The target is a SnoaL-like polyketide cyclase from Pseudomonadota, or possibly one domain of it: MDRRHLLAGFSLAGLAAQALSSPAANAQEPSAGRQLIDKFAATLSAHDIEAFAALFADSYVNHQVSAAAPVPTSIPPKKASVGFFAARLKGLPDLRVTVEVELATNDMAAASFLYEGTHTATYLGVPATGRRLRFTSCDIFRIADGKFTEHWGMGDIAGVMAQLKG

The starting design is an 80-residue minibinder: SQSEQMRQMVKLLREMAKDNKDDLEALLAILQIIIQTVQLYLDFLKMIGGEDDETEDALKDMKKEEKELKKMIAKQKKKQ

Predicted structure:
């Protein structure tokens, strides 16, 4: 749907009907899920790990299995996940994160994120290579009370490992 | 296991497709990226002499779901 379609069309007489069919006239705030997906990318791109952490509920559960960054069983899942992304920000100090695809239902959100950055510090146990990294993830979240409560995901770990090896 | 998570992700996408018909193309795009990511993982694994039959089977199921989602989108466009 094209948001410009909304505003060019009308002043008054058909506004209600066109407003209902146009994204901008029906422009409600994005759902909690879409807001959280956008903030996921924005807070990482701003390198604001505290704002990033605030997106997650204390009850957060992460179902993603990753051999590249095994999660310690003694750490709460939220802290482990925040730590994982903090390490990424440290390894890629110029990290930018872009939302490529996003959608949400009442209690779920799904997205594909694009990560881009330069490997200038140790990351995944690999000393700085100077290489430009570009990789994606697909993520599904459960949402409650304006926060992420559960996560399933897959990242392009094979692509990251290949880029790190040169 | 990775195959269990992959199957759960497909189940969740299917549930979201049922409840979110206006975003079926976005759901398809996400599924296709997952399929591509899994394929790259399996290709890398074979290159280093490994194998993961459970993930291969999960990938087959994901491709089946991709076909079903494409049918839903085509059917939806036909009604427009």
């Amino acid at each position: 749907m094209d948001r410009r379609h909304l505003l060019a069309g009308f002043s008054l007489a058909g506004l209600a009907a066109q407003a209902l069919s146009s994204p901008a006239a029906n422009a409600q705030e994005p759902s909690a899920g879409r807001q959280l997906i956008d903030k996921f990318a924005a807070t990482l791109s701003a390198h604001d790990i505290e704002a990033f952490a605030a997106l997650f509920a204390d009850s957060y559960v992460n179902h993603q299995v990753s051999a590249a960054a095994p999660v310690p069983t003694s750490i709460p899942p939220k802290k482990a996940s925040v730590g994982f992304f903090a390490a990424r920000l440290k390894g890629l100090p110029d990290l930018r994160v872009t939302v490529e695809v996003e959608l949400a239902t009442n209690d779920m959100a799904a997205a594909s994120f694009l990560y881009e950055g330069t490997h200038t510090a140790t990351y995944l146990g690999v000393p700085a290579t100077g290489r430009r990294l570009r990789f994606t993830s697909c993520d599904i979240f459960r949402i409650a009370d304006g926060k992420f409560t559960e996560h399933w995901g897959m990242g392009d770990i094979a692509g990251v490992m290949a880029q790190l090896k040169g | 296991s990775q195959s269990e998570q992959m199957r759960q992700m497909v189940k969740l996408l299917r549930e979201m497709a049922k409840d979110n018909k206006d975003d079926l193309e976005a759901l398809l795009a996400i599924l296709q990226i997952i399929i591509q990511t899994v394929q790259l993982y399996l290709d890398f694994l074979k290159m280093i002499g490994g194998e993961d039959d459970e993930t291969e089977d999960a990938l087959k199921d994901m491709k089946k779901e991709e076909k079903e989602l494409k049918k839903m989108i085509a059917k939806q466009k036909k009604k427009q």

The site is mostly an exposed face of the target's β-sheet, with V101, L103, A110, C138, I140, W152 and M154 forming a largely hydrophobic surface. The binder's first helix runs from the target's H63–V65 loop across W152 and I140 toward L103. Its second helix returns over V101 and C138 to D156 and A158.

Every structure and binding outcome here comes from prediction rather than measurement. Each trial changes the best design so far, which I call the template, and is compared with it.

The first trial is I33L, which is predicted to bind about as tightly as the template. Either isomer rests against the target's C138 from the second helix, so this spot seems indifferent to where the side chain branches. The binder's F44 loses contact with the target's A158, at no evident cost.

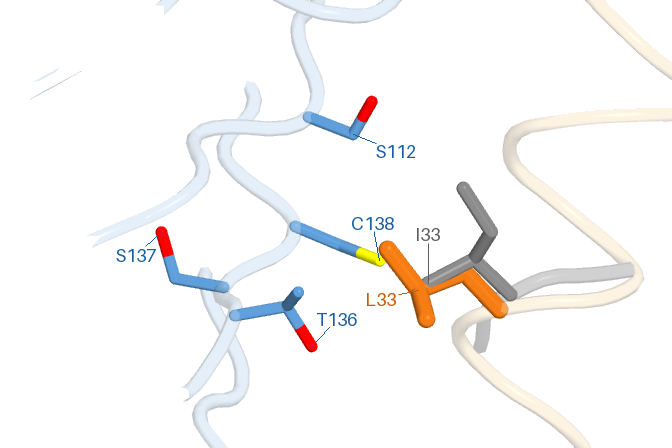
The I33L change near target S112, T136, S137 and C138, with the old side chain gray, the new one orange and target residues blue. Each close-up shows one of several predicted models, with close polar atoms joined by dashes; the description keeps to bonds found in a majority of the models.

With S1F, the prediction is a loss in affinity. The binder's N-terminal serine only grazes the target's V65, and the phenylalanine finds no lasting partner, while binder I30 gains a contact with target C138. An exposed aromatic ring may be a liability, but the contacts do not really explain the loss.

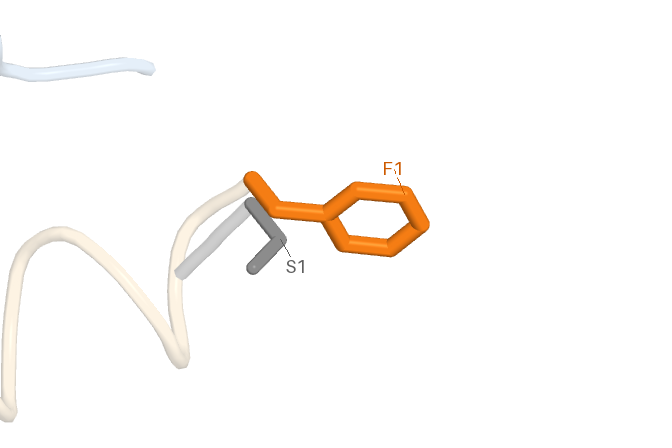
The S1F change, with no target residue near enough to be drawn.

The predicted grip of Q5E neither tightens nor loosens. In the first helix, Q5 lies against the target's H63, Q64 and W152 and hydrogen-bonds to the backbone of Q64 and G153. The glutamate loses those bonds and only brushes this region, which suggests they contribute little to the computed affinity.

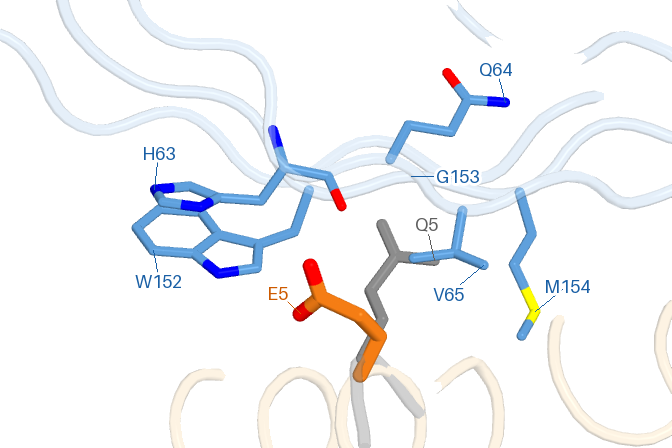
The Q5E change beside target H63, Q64, V65, W152, G153 and M154.

The variant with both F44Y and K79A is predicted to bind more tightly than the template. On the second helix, the tyrosine touches the target's A158 more lightly than the phenylalanine did, and position 79, on the third helix, has no steady contact either way. Binder I30 picks up target C138, while binder L27 leaves target L103. None of this clearly explains the gain or assigns it to one change. Both are carried into the new template.

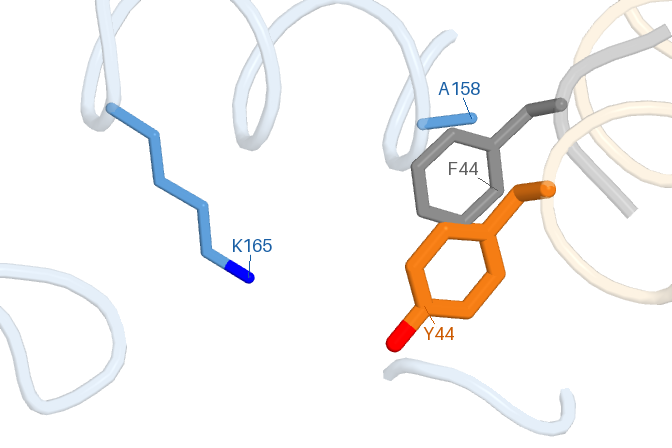
The F44Y change near target A158 and K165.

For M9W with T37Y, the calculation gives a large loss in predicted affinity. Binder M9 lies across the target's I140, W152, G153 and M154, and the tryptophan gives up I140. On the second helix, T37 touches target M154, whereas the tyrosine spreads over S137, C138, M154 and G155 and hydrogen-bonds to T136 and the S137 backbone.

The whole binder shifts, gaining a salt bridge from its E15 to target R142 but losing the hydrogen bonds from its Q5. I suspect the added bulk keeps the helices from seating, though either ring could be responsible.

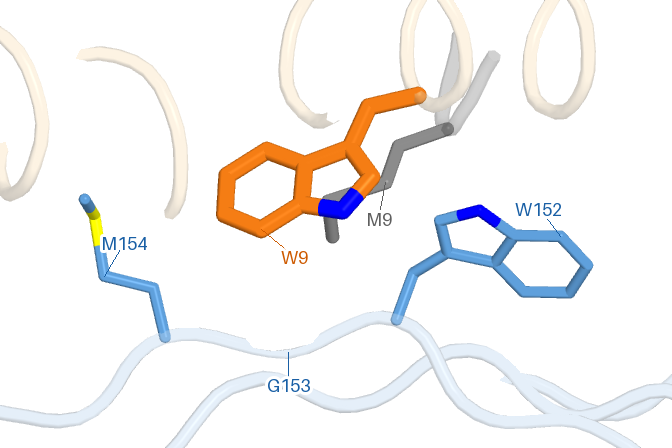
The M9W change near target W152, G153 and M154, with the old binder superimposed on the new pose.

With M9I and Y41A, the modelled grip holds about steady. The shorter isoleucine keeps the target's I140 and W152 but not G153 or M154, and the alanine gives up the tyrosine's faint contact with target A158. Binder L12 and M16 lose some packing, while binder Q8 hydrogen-bonds to target W152 and binder D23 pairs with target R34. These shifts may offset one another, and the template stays.

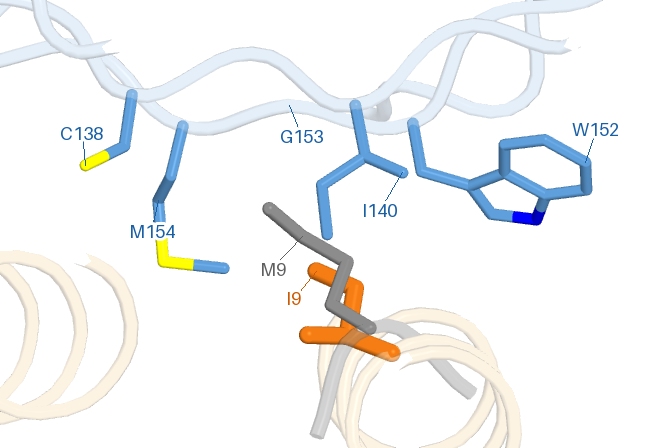
The M9I change among target C138, I140, W152, G153 and M154.

On its own, I30V is expected to bind less tightly than the template. From the second helix, I30 reaches the target's V101, A110 and C138. Valine, a carbon shorter, no longer reaches C138, and renewed contact between binder L27 and target L103 does not make up for it. The isoleucine's full length appears useful here.

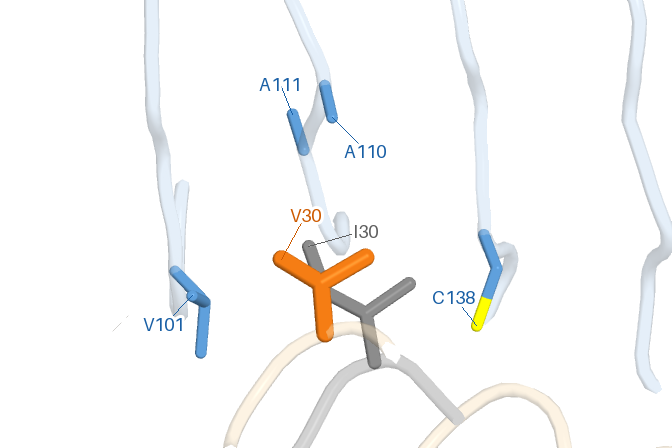
The I30V change facing target V101, A110, A111 and C138.

D23Y brings a predicted drop in affinity. Binder D23 sits in the loop between the first two helices, against the target's L103. The tyrosine keeps that contact and hydrogen-bonds to target R34, yet does worse. Aspartate may suit the loop or the nearby positive charge better, although the template shows no steady salt bridge there.

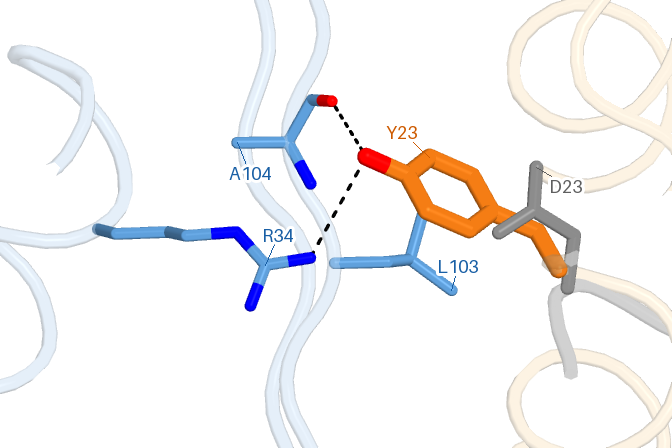
The D23Y change near target R34, L103 and A104.

The computed grip of M6L tightens. Both side chains meet the target's M154 from the first helix. Binder Q5 loses its bond to the target's Q64 backbone and binder M9 loses M154, so added contacts are not the explanation. Leucine is less flexible than methionine and favors a helix, which may make the same contact cheaper to form. M6L joins the template.

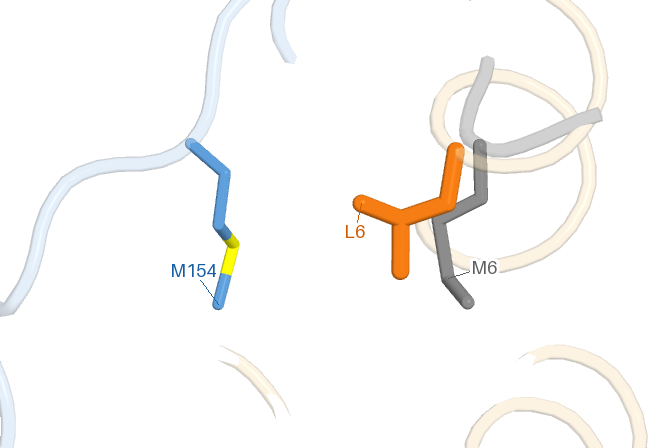
The M6L change against target M154.

Q8K is expected to bind about as tightly as this template. Glutamine and lysine both lie along the target's W152 from the first helix. The aliphatic stem they share probably supplies the contact, leaving the tip free to be neutral or charged.

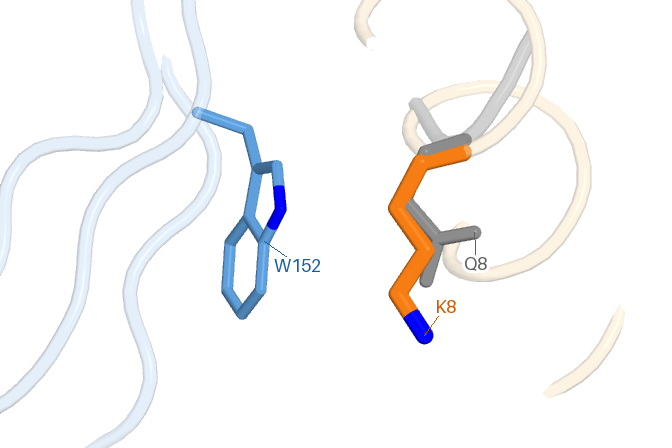
The Q8K change alongside target W152.

Q5E, tried on the current template, again gives no predicted change in affinity. The glutamate loses the target's H63 but keeps Q64 and W152, with hydrogen bonds to the backbone of V65 and G153. Binder Q2, L6 and M9 each shed some contact. This edge of the interface seems able to rearrange cheaply.

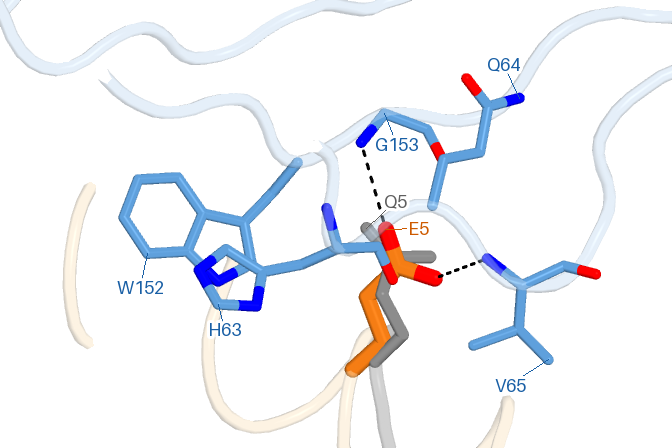
The Q5E change on the later template, near target H63, Q64, V65, W152 and G153.

The expected grip of Y41F is neither firmer nor weaker. In this template, binder Y41 touches the target's A67 and M154. Removing the hydroxyl loses A67 while the ring stays on M154, so the hydroxyl looks dispensable.

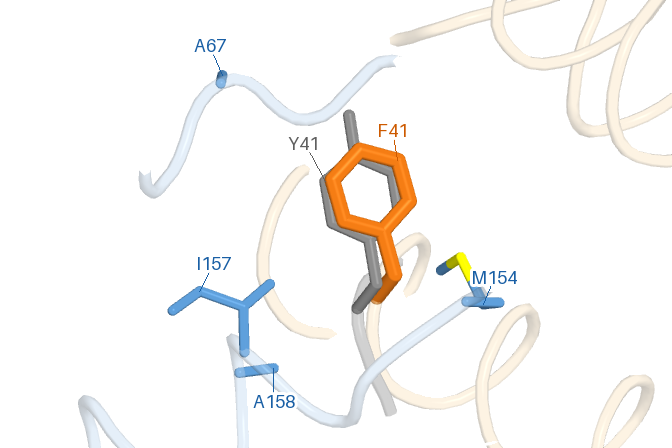
The Y41F change near target A67, M154, I157 and A158.

The variant with both L12A and Y44F is predicted to bind far less tightly than the template. Binder L12, in the first helix, fills the space among the target's M108, I140 and W152, and alanine retains only I140. Binder M9 also loses target C138. Either ring at position 44 rests on target A158. The hollow left at 12 is my main suspect, but Y44F also undoes part of an earlier favorable pair, and this trial cannot separate them.

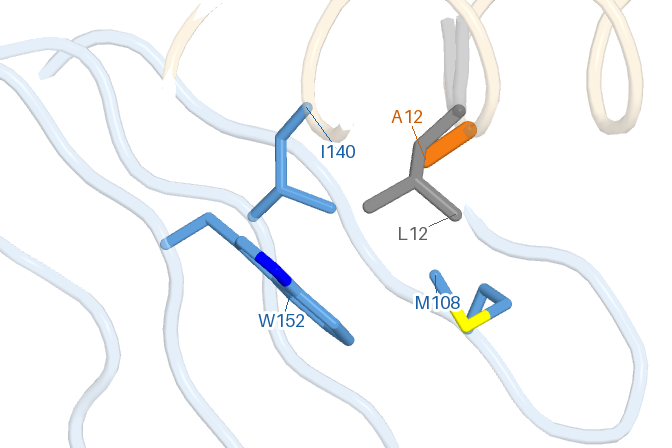
The L12A change facing target M108, I140 and W152.

For I30D, the prediction is a steep fall in affinity. Where isoleucine sits snugly on the target's V101, A110 and C138, aspartate only skims V101, L103 and A110. Binder M16, A29 and T37 lose contacts too, though I33 gains target V101. A carboxylate on this nonpolar patch would give up water with no charged partner in return. As with valine, leaving the patch underfilled probably hurts, and the charge likely adds to it.

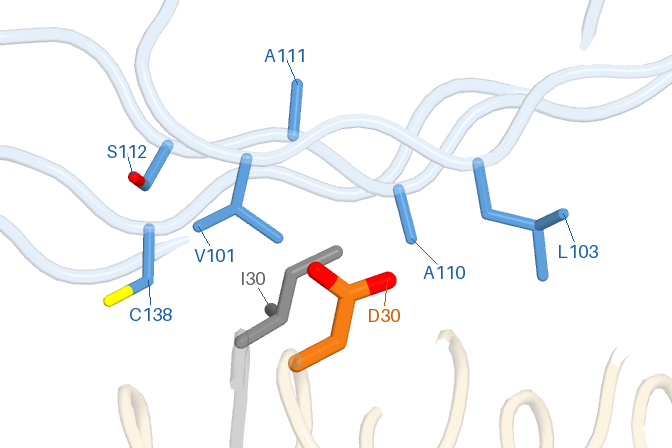
The I30D change near target V101, L103, A110, A111, S112 and C138.

The modelled grip of I34W loosens. Binder I34, a helical turn beyond I30, touches the target's C138, and tryptophan extends to I140 and G153 as well. Binder Q5 regains its bond to target Q64, but Q2, L6 and M9 lose contacts with target V65, M154 and C138, respectively. The ring may be crowding the first helix, although the same losses were tolerated with Q5E.

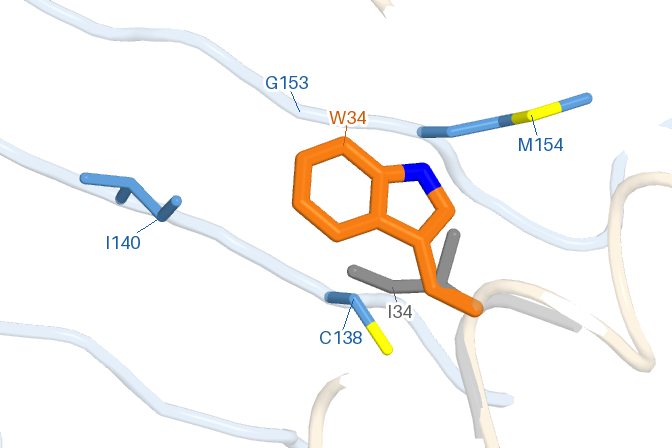
The I34W change among target C138, I140, G153 and M154.

By itself, I34V is predicted to bind about as tightly as the template. Valine keeps the contact with the target's C138, and nothing else changes. The trimming that was costly at position 30 seems harmless here, presumably because the smaller residue still reaches its partner.

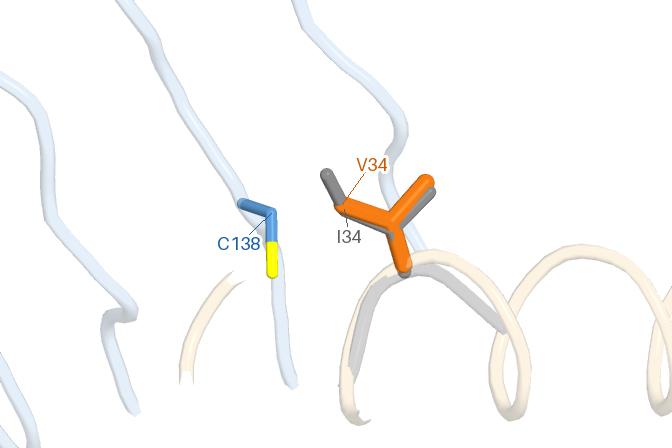
The I34V change against target C138.

Q5F with L40S leaves the computed affinity about the same. The phenylalanine lies along the target's H63, Q64, V65, W152 and G153, without the glutamine's hydrogen bond. On the second helix, L40 hardly reaches target D156, whereas serine hydrogen-bonds to it. Binder Q2, L6 and M9 again lose contacts. Both changes could be neutral, or one could mask the other.

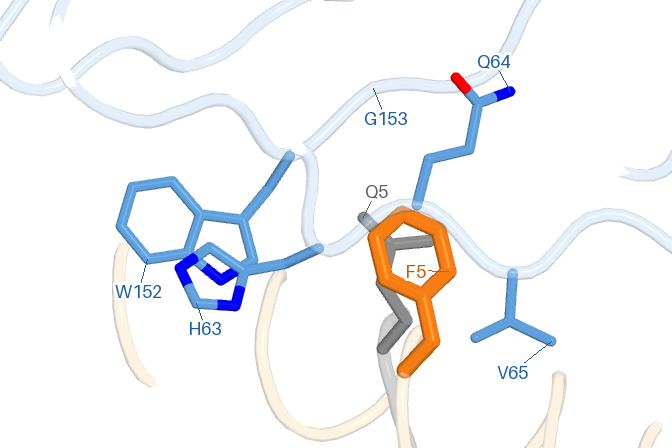
The Q5F change beside target H63, Q64, V65, W152 and G153.

The predicted grip of L40N tightens. In place of leucine's glancing contact, asparagine both sits against the target's D156 and hydrogen-bonds to it. An amide donor is a natural partner for a carboxylate. Serine also made a hydrogen bond without a net gain, so asparagine's closer fit may matter, though Q5F clouds that comparison. L40N is kept.

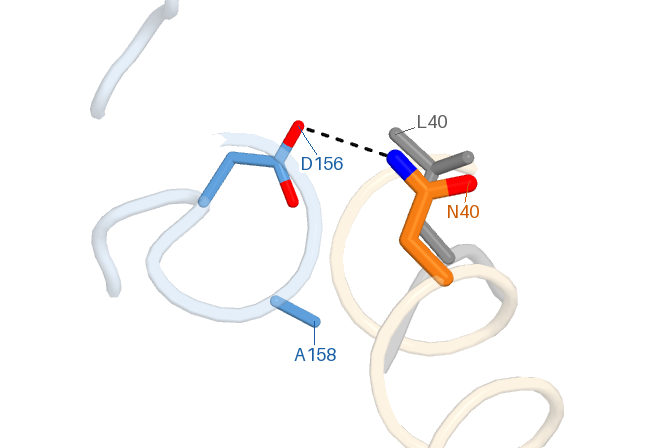
The L40N change near target D156 and A158.

The best design overall carries M6L, L40N, F44Y and K79A. It is predicted to bind far better than the starting design, with a confidently modelled interface: SQSEQLRQMVKLLREMAKDNKDDLEALLAILQIIIQTVQNYLDYLKMIGGEDDETEDALKDMKKEEKELKKMIAKQKKAQ

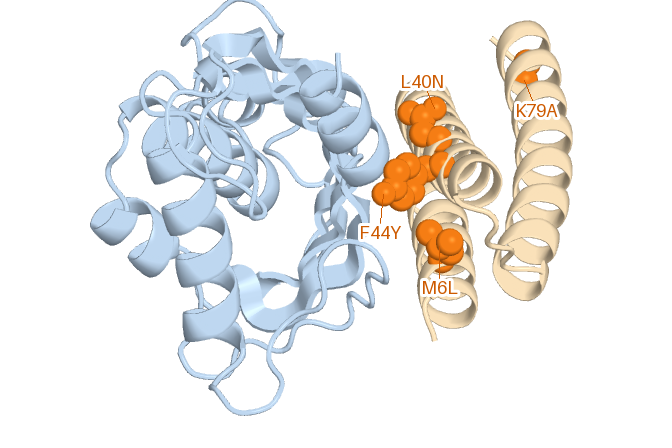
The final complex, with the target pale blue, the binder pale orange and side chains that differ from the start as orange spheres.

The predictions favor a binder that covers this target's sheet with medium-sized hydrophobic side chains. Binder I30 on target V101, A110 and C138 is the clearest case. Leucine at 12, among target M108, I140 and W152, probably matters too, and leucine is preferred to methionine at 6, against target M154. Binder M9 and M16 complete that surface, though 9 was changed only in pairs and 16 never. Over target C138, isoleucine or leucine serves at 33, and isoleucine or valine at 34.

At the rim, the predictions favor asparagine at binder position 40 facing target D156, and aspartate over tyrosine at 23, near target R34. Tyrosine at 44 and alanine at 79 are supported only as a pair, while positions 5, 8 and 41 appear tolerant. The predictions disfavor shortening or charging position 30, tryptophan at 34, large rings at 9 and 37 together, and phenylalanine at the N-terminus. Across this sheet, a close fit seems to count for more than simply touching more of the target.